The site on this target, an SH3b domain-containing protein from an unclassified Alkalinema, mixes positively charged arginine and lysine with polar and hydrophobic side chains, spread over strands and loops. A binder has to accommodate those charges while fitting the surface between them. Here the binder is a nanobody of 114 residues.

Target sequence: MILLAISPRAVANHAFYTKPEINSSGDYLTNAGPVQGSVSSGSLQAGALWRVVSSRLNCRQDSELTAAISRTFSQGTILQADLGRGGSDEVLYNAKDRQGKTWMRVRSRNGQSYQCYVRANKQYIQPVMTR

Starting nanobody: QVQLVESGGGLVQAEGSLRLSCLVSGDTFDDAYLGWYRQAPGKQREFVARILDPDNIDYADSVRGRFTISKDNSKKTLYLQMGSLQPEDTAVYYCRLYDEPDYWGQGTQVTVSS

Predicted starting complex, target first:
């Protein structure tokens, strides 16, 4: 019924991007790959878009809890995984720190890089689901 | 909920020693970076030392060789053994649990008399 707005190919692609890989501690191992489609129309798609679900979330200059904080996001903020221009495998996996915790480099909703990392755990961020 | 409680501060003569303790309640002690900071009157809080495990320890240059940081995972306690104390080491010492967000103790006063 709701599928009239989604092409058959878009539905198939959303199955791969709607559930990023997550471990038993709630750390996201992947950023669910590149966003398919366009954000200029105001629609959001599953994939590289993430919502801050904690009341506050620090963004740090490196993928470590010891790194300096460059900015803080409030609940509800939409972030884009900073996929860079490298190979697909590199941009799909979140960085790991010395404690084995995962970190995601982020951009603004509109793609401007913040050049900082957030903790990539379900407690703090969750993927934006389109359907 | 995480709580950090420092103890072991006090008045000591120059060249003396003190051992600070920080008892940590909560689930994350064994796998967390823990550290000590200090703040002298009228100064900004400064880094002293941090430890994840025996292979991952950092010291500020001003304390290297005089202070030793350690963890006791069974007691959930962070230690700072301070030796060769000088008047410039006088400060309130704070323990920190590195997490998201960070947690801080209330501080313990160390006063080094000349």

Every structure and binding verdict here comes from computation, not experiment. Residues are numbered sequentially along each chain, not by an antibody scheme. All mutations are in the binder, and each step is made on, and compared with, the best design so far.

## Step 1: Y33S

Problem: Is Y33S likely to harm binding?

Solution: Yes, the predicted harm is large. In CDR1, Tyr33 rests against target Thr66 and hydrogen-bonds to target Arg98. With serine, the complex cannot be modelled reliably. Serine keeps a hydroxyl but is probably too short to reach either partner.

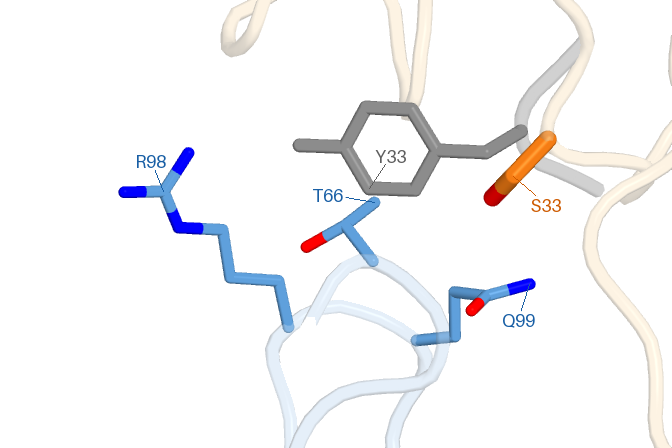
Y33S, laid onto the earlier pose, with the old side chain gray, the new one orange and target Thr66, Arg98 and Gln99 blue. Throughout, dashed lines are the polar contacts of just the one model drawn; the text goes by what most predictions agree on, which may be fewer bonds.

## Step 2: Y33Q and E100N

Problem: Do Y33Q and E100N weaken binding?

Solution: Yes, sharply, by prediction. In CDR3, Glu100 lies against target Leu57, Asn58, Arg119 and Tyr124, hydrogen-bonds to Asn58 and Tyr124, and forms a salt bridge with target Arg60. Asparagine is shorter and uncharged, while Gln33 gives up the ring. No dependable pose emerges, and either mutation could be responsible.

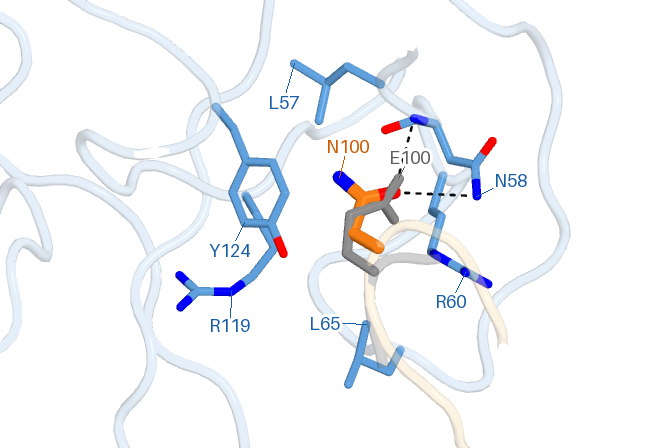
E100N with target Asn58, Arg60, Arg119 and Tyr124.

## Step 3: R50S, D99I and E100W

Problem: Is the binder improved by R50S, D99I and E100W?

Solution: It appears not; predicted binding is far worse. Arg50 in CDR2 leans on target Thr66, and the backbone of Asp99 in CDR3 hydrogen-bonds to target Arg60. The variant has no convincing placement. Trading two acids for hydrophobic groups beside an arginine is a plausible cause, though Arg50 shrinks too.

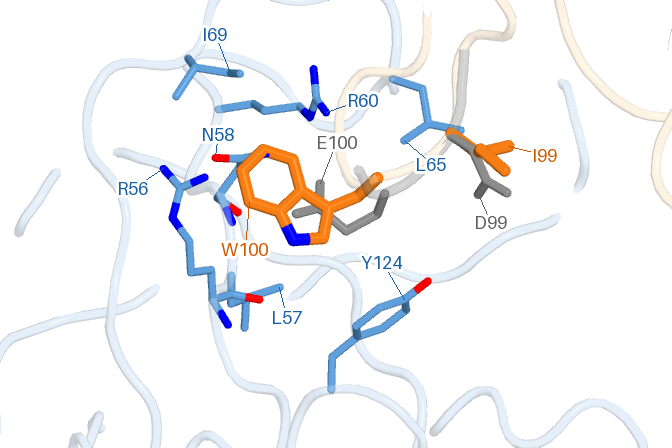
E100W and D99I, laid onto the earlier pose, with target Leu57, Asn58, Arg60 and Tyr124.

## Step 4: Y33I and N56D

Problem: Would the variant with Y33I and N56D be preferred for engaging the target?

Solution: Yes, it is predicted to bind better. Ile33 gives up tyrosine's hydrogen bond to target Arg98 but fits against target Thr66 and Gln99. In CDR2, Asp56 turns asparagine's hydrogen bond with that arginine into a salt bridge. Packing, charge pairing or both may outweigh the new proximity of binder Arg50 to target Arg98. Both mutations are carried forward.

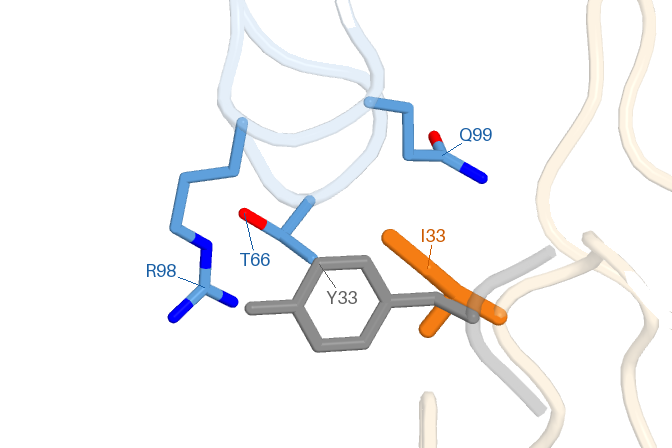
Y33I with target Thr66, Arg98 and Gln99.

## Step 5: I33Y and E100I

Problem: Is binding lost with I33Y and E100I?

Solution: Yes, predicted binding falls steeply, and the pose becomes uncertain. Tyrosine replaces the packing of Ile33, but the starting design accommodated it. Suspicion therefore falls mainly on Ile100, which can neither pair with target Arg60 nor make side-chain hydrogen bonds.

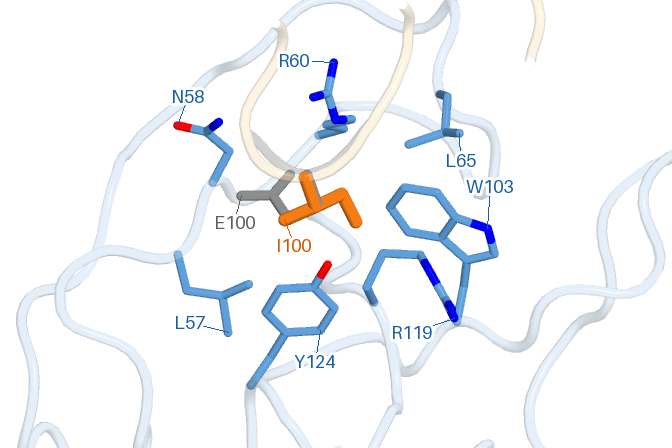
E100I, laid onto the earlier pose, with target Asn58, Arg60, Arg119 and Tyr124.

## Step 6: D56Y and D102E

Problem: Are D56Y and D102E likely to be harmful?

Solution: Yes, very harmful, by prediction. Two salt bridges are at stake: Asp56 with target Arg98, and Asp102 in CDR3 with target Arg60. Tyrosine removes one charge, and glutamate's extra carbon may misplace the other. Without a trustworthy pose, the effects cannot be separated.

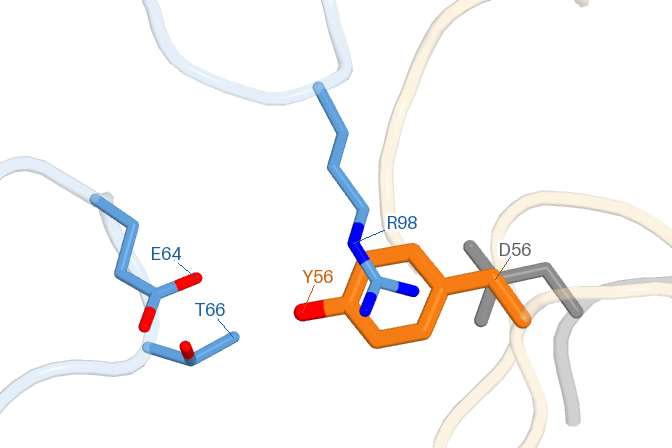
D56Y with target Glu64, Thr66 and Arg98.

## Step 7: D56N, D99W and E100Y

Problem: Do D56N, D99W and E100Y weaken binding?

Solution: Yes, the model predicts a large loss and finds no reliable complex. Three negative charges go at once, including partners of target Arg98 and Arg60. Asn56 was tolerated at the start, so the two bulky rings in CDR3 are the likelier problem.

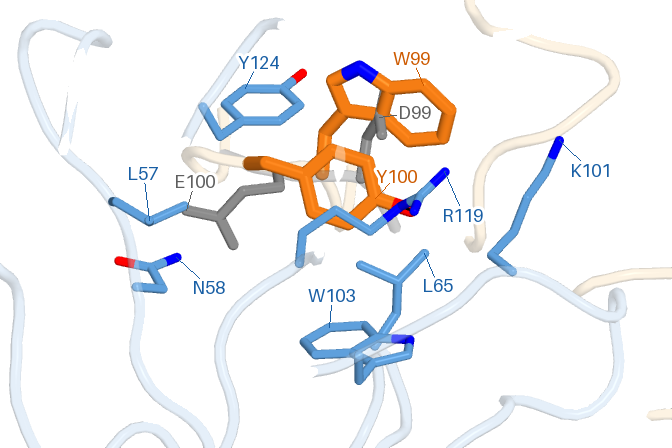
E100Y and D99W with target Asn58, Leu65, Lys101 and Tyr124.

## Step 8: D99E

Problem: Is the binder improved by D99E?

Solution: It appears so; predicted binding strengthens. Glu99 keeps the backbone hydrogen bond to target Arg60 and adds a salt bridge with target Lys101. One more carbon seems to bring the same charge within reach of the lysine. The mutation is kept.

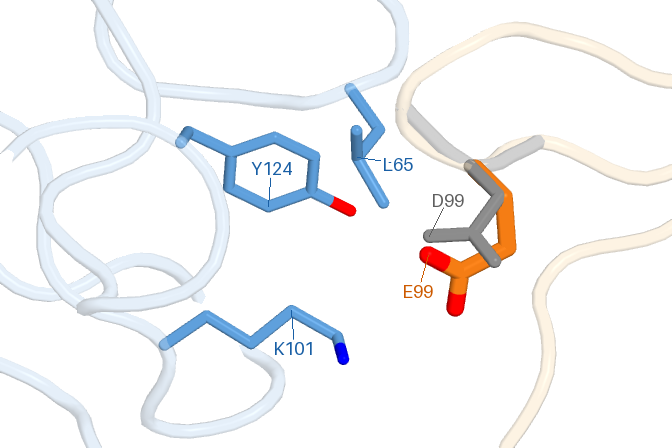
D99E with target Leu65, Lys101 and Tyr124.

## Step 9: E99L

Problem: Would the E99L variant be preferred?

Solution: No, the best design so far is predicted to bind better. Leu99 only grazes target Arg60 and Leu65, and both the salt bridge and the backbone hydrogen bond disappear. A new contact between binder Leu52 and target Gln99 apparently cannot compensate. This supports an acid at binder position 99.

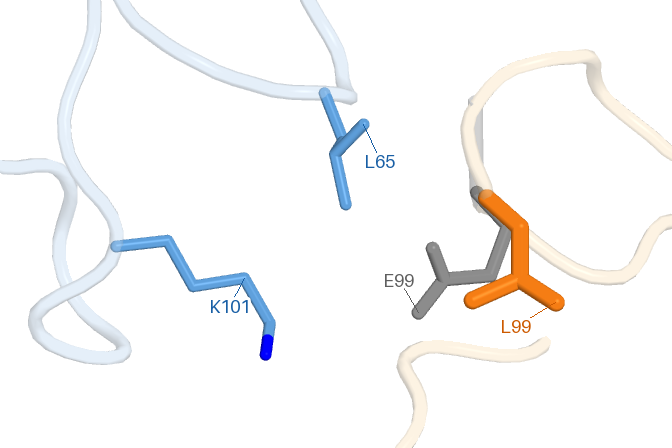
E99L with target Leu65 and Lys101.

## Step 10: R50D and D102E

Problem: Is binding lost with R50D and D102E?

Solution: Yes, the expected decline is severe, with no credible pose. An acid at position 50 might relieve repulsion from target Arg98, but it sacrifices the long side chain lying against target Thr66. D102E, shared with step 6, may again disturb the bridge to target Arg60. Neither is tested alone.

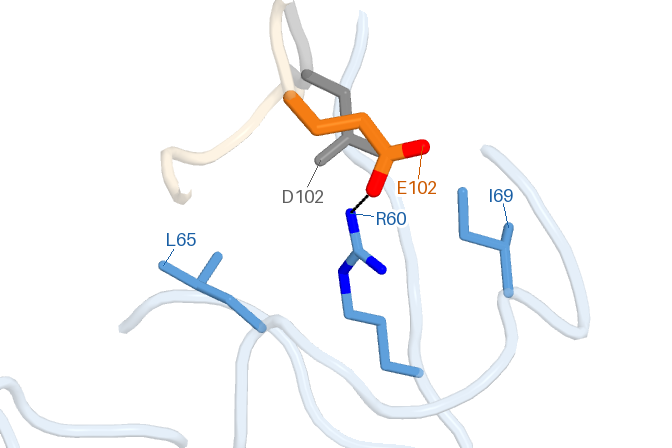
D102E with target Arg60, Leu65 and Ile69.

## Step 11: Y98L

Problem: Is Y98L likely to harm binding?

Solution: Yes, the predicted damage is heavy. Binder Tyr98, in CDR3, covers target Leu65 and Thr66, and this mutation alone leaves the docking unresolved. Leucine is hydrophobic too, so the ring's broad, flat shape probably matters.

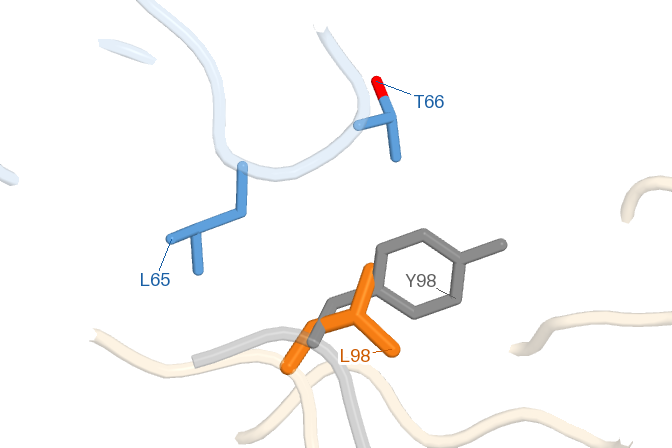
Y98L with target Leu65 and Thr66.

## Step 12: D30S, A32D and D55R

Problem: Do D30S, A32D and D55R weaken binding?

Solution: No, they are predicted to strengthen it. Positions 30 in CDR1 and 55 in CDR2 have no lasting target contact before or after, and position 32 only brushes target Gln99 either way. The contacts do not explain the gain. All three mutations are carried forward.

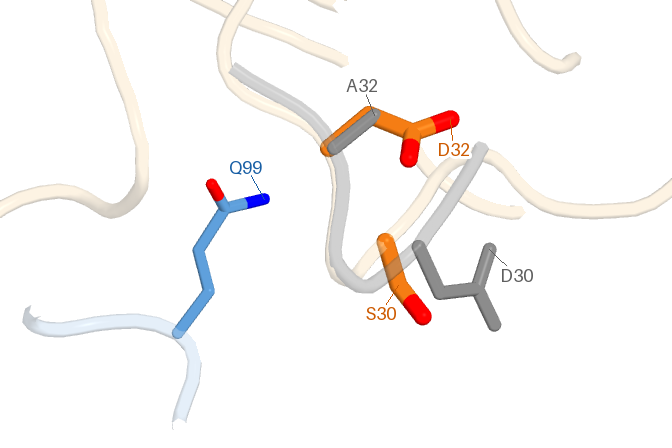
A32D and D30S with target Gln99.

## Step 13: D32G, L52G and Y98L

Problem: Is the binder improved by D32G, L52G and Y98L?

Solution: It appears not; modelled binding worsens greatly, and no pose is dependable. Y98L was already damaging alone and may suffice here. The glycines remove Leu52's contact from CDR2 to target Arg98 and Asp32's light touch on target Gln99, at unknown cost.

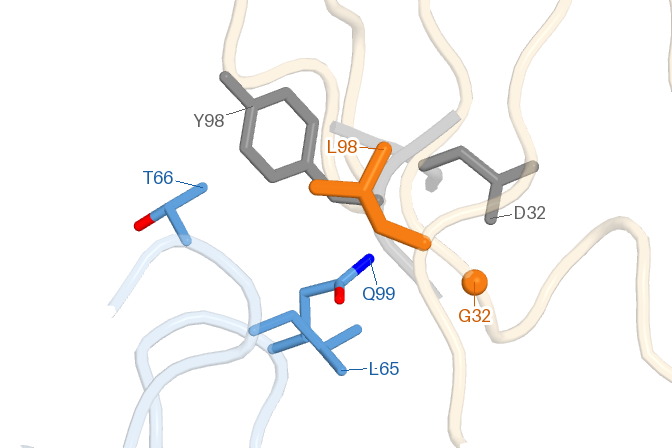
Y98L and D32G with target Leu65, Thr66 and Gln99.

## Step 14: Y98R and E100A

Problem: Would the variant with Y98R and E100A be preferred?

Solution: No, the best design so far is predicted to bind far better. Arginine replaces the ring over target Leu65 and Thr66 with a flexible, positive side chain, while alanine strips away the carboxylate serving target Asn58 and Arg60. Either could explain why the variant cannot be placed with confidence.

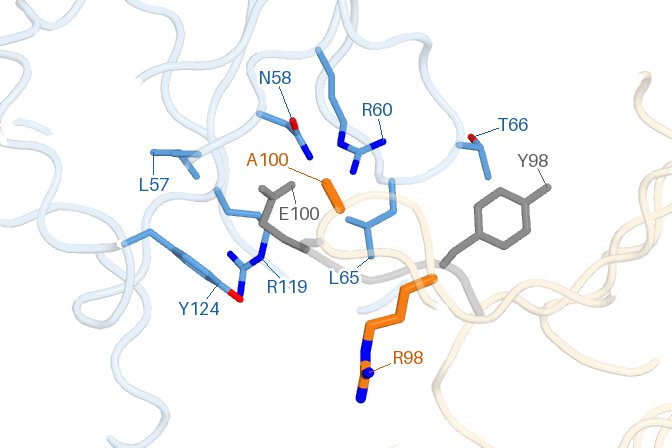
E100A and Y98R, laid onto the earlier pose, with target Asn58, Arg60, Leu65 and Thr66.

## Step 15: I33L

Problem: Is binding lost with I33L?

Solution: Yes, in part; predicted binding declines. Ile33 sits against target Thr66 and Gln99, whereas Leu33 hardly reaches them. Binder Arg96 gains a hydrogen bond to the backbone of target Leu65, apparently too little to compensate. The two isomers branch at different carbons, which points to shape as the cause.

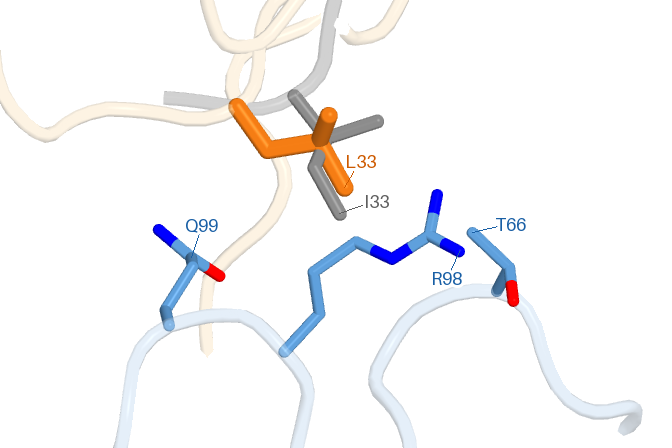
I33L with target Thr66, Arg98 and Gln99.

## Step 16: L52A, R96I and E100L

Problem: Are L52A, R96I and E100L likely to be harmful?

Solution: Yes, severely so in the prediction, which yields no settled pose. Replacing Arg96 in CDR3 removes a like charge near target Arg60, but Leu100 also removes that arginine's salt-bridge partner, and Ala52 offers target Arg98 less surface. Any benefit from R96I is hidden.

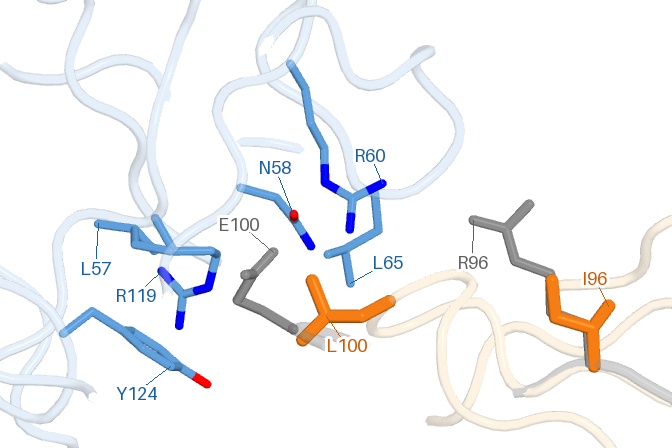
E100L and R96I, laid onto the earlier pose, with target Asn58, Arg60, Arg119 and Tyr124.

## Step 17: D31I

Problem: Does D31I weaken binding?

Solution: Yes, by prediction it does. Asp31 in CDR1 hydrogen-bonds through its backbone to target Gln99, while Ile31 has no stable contact. Binder Asp32 picks up a hydrogen bond to that glutamine, and binder Arg50 no longer sits close to target Arg98, yet neither offsets the loss. Since the lost bond involves backbone, isoleucine may be shifting the loop.

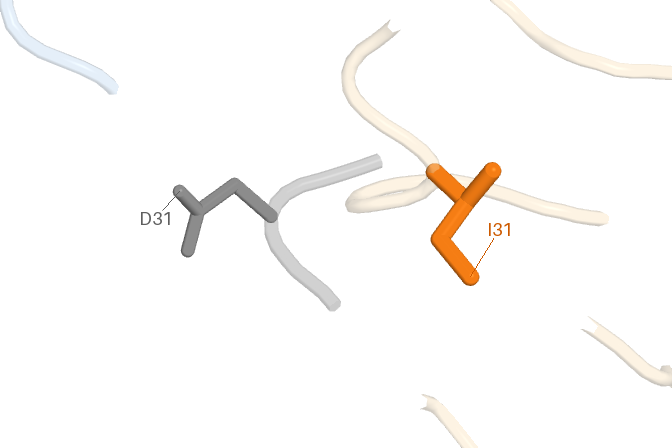
D31I, with the old binder laid onto the new pose and no target residue near enough to draw.

## What the target wants

The best design overall comes from step 12 and carries D30S, A32D, Y33I, D55R, N56D and D99E. It is predicted to bind far better than the start, with a confidently modelled interface.

Final nanobody: QVQLVESGGGLVQAEGSLRLSCLVSGDTFSDDILGWYRQAPGKQREFVARILDPRDIDYADSVRGRFTISKDNSKKTLYLQMGSLQPEDTAVYYCRLYEEPDYWGQGTQVTVSS

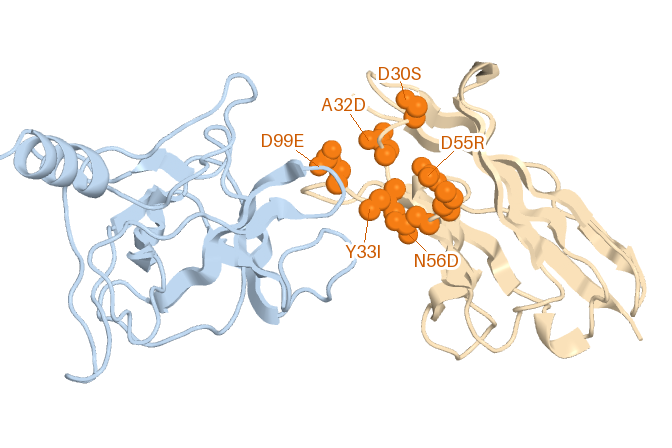
The whole final complex, with the target pale blue, the binder pale orange and the side chains that differ from the start as orange spheres.

The predictions favor acids facing the target's positive charges: binder Glu100 and Asp102 at target Arg60, and binder Asp56 at target Arg98. Glu100 has the richest contacts, and every variant replacing it fares far worse, though always with other mutations present. At binder position 99, glutamate is favored over aspartate and leucine, although its bridge to target Lys101 is not seen in the final model.

They also favor well-fitted packing around target Leu65 and Thr66, from the ring of binder Tyr98 and from Ile33. Binder Arg50 and Leu52 add packing, and Asp31 holds target Gln99 through its backbone.

The predictions argue against replacing interface acids with hydrophobic groups, shrinking position 33 to serine, and assuming that leucine can stand in for isoleucine or tyrosine.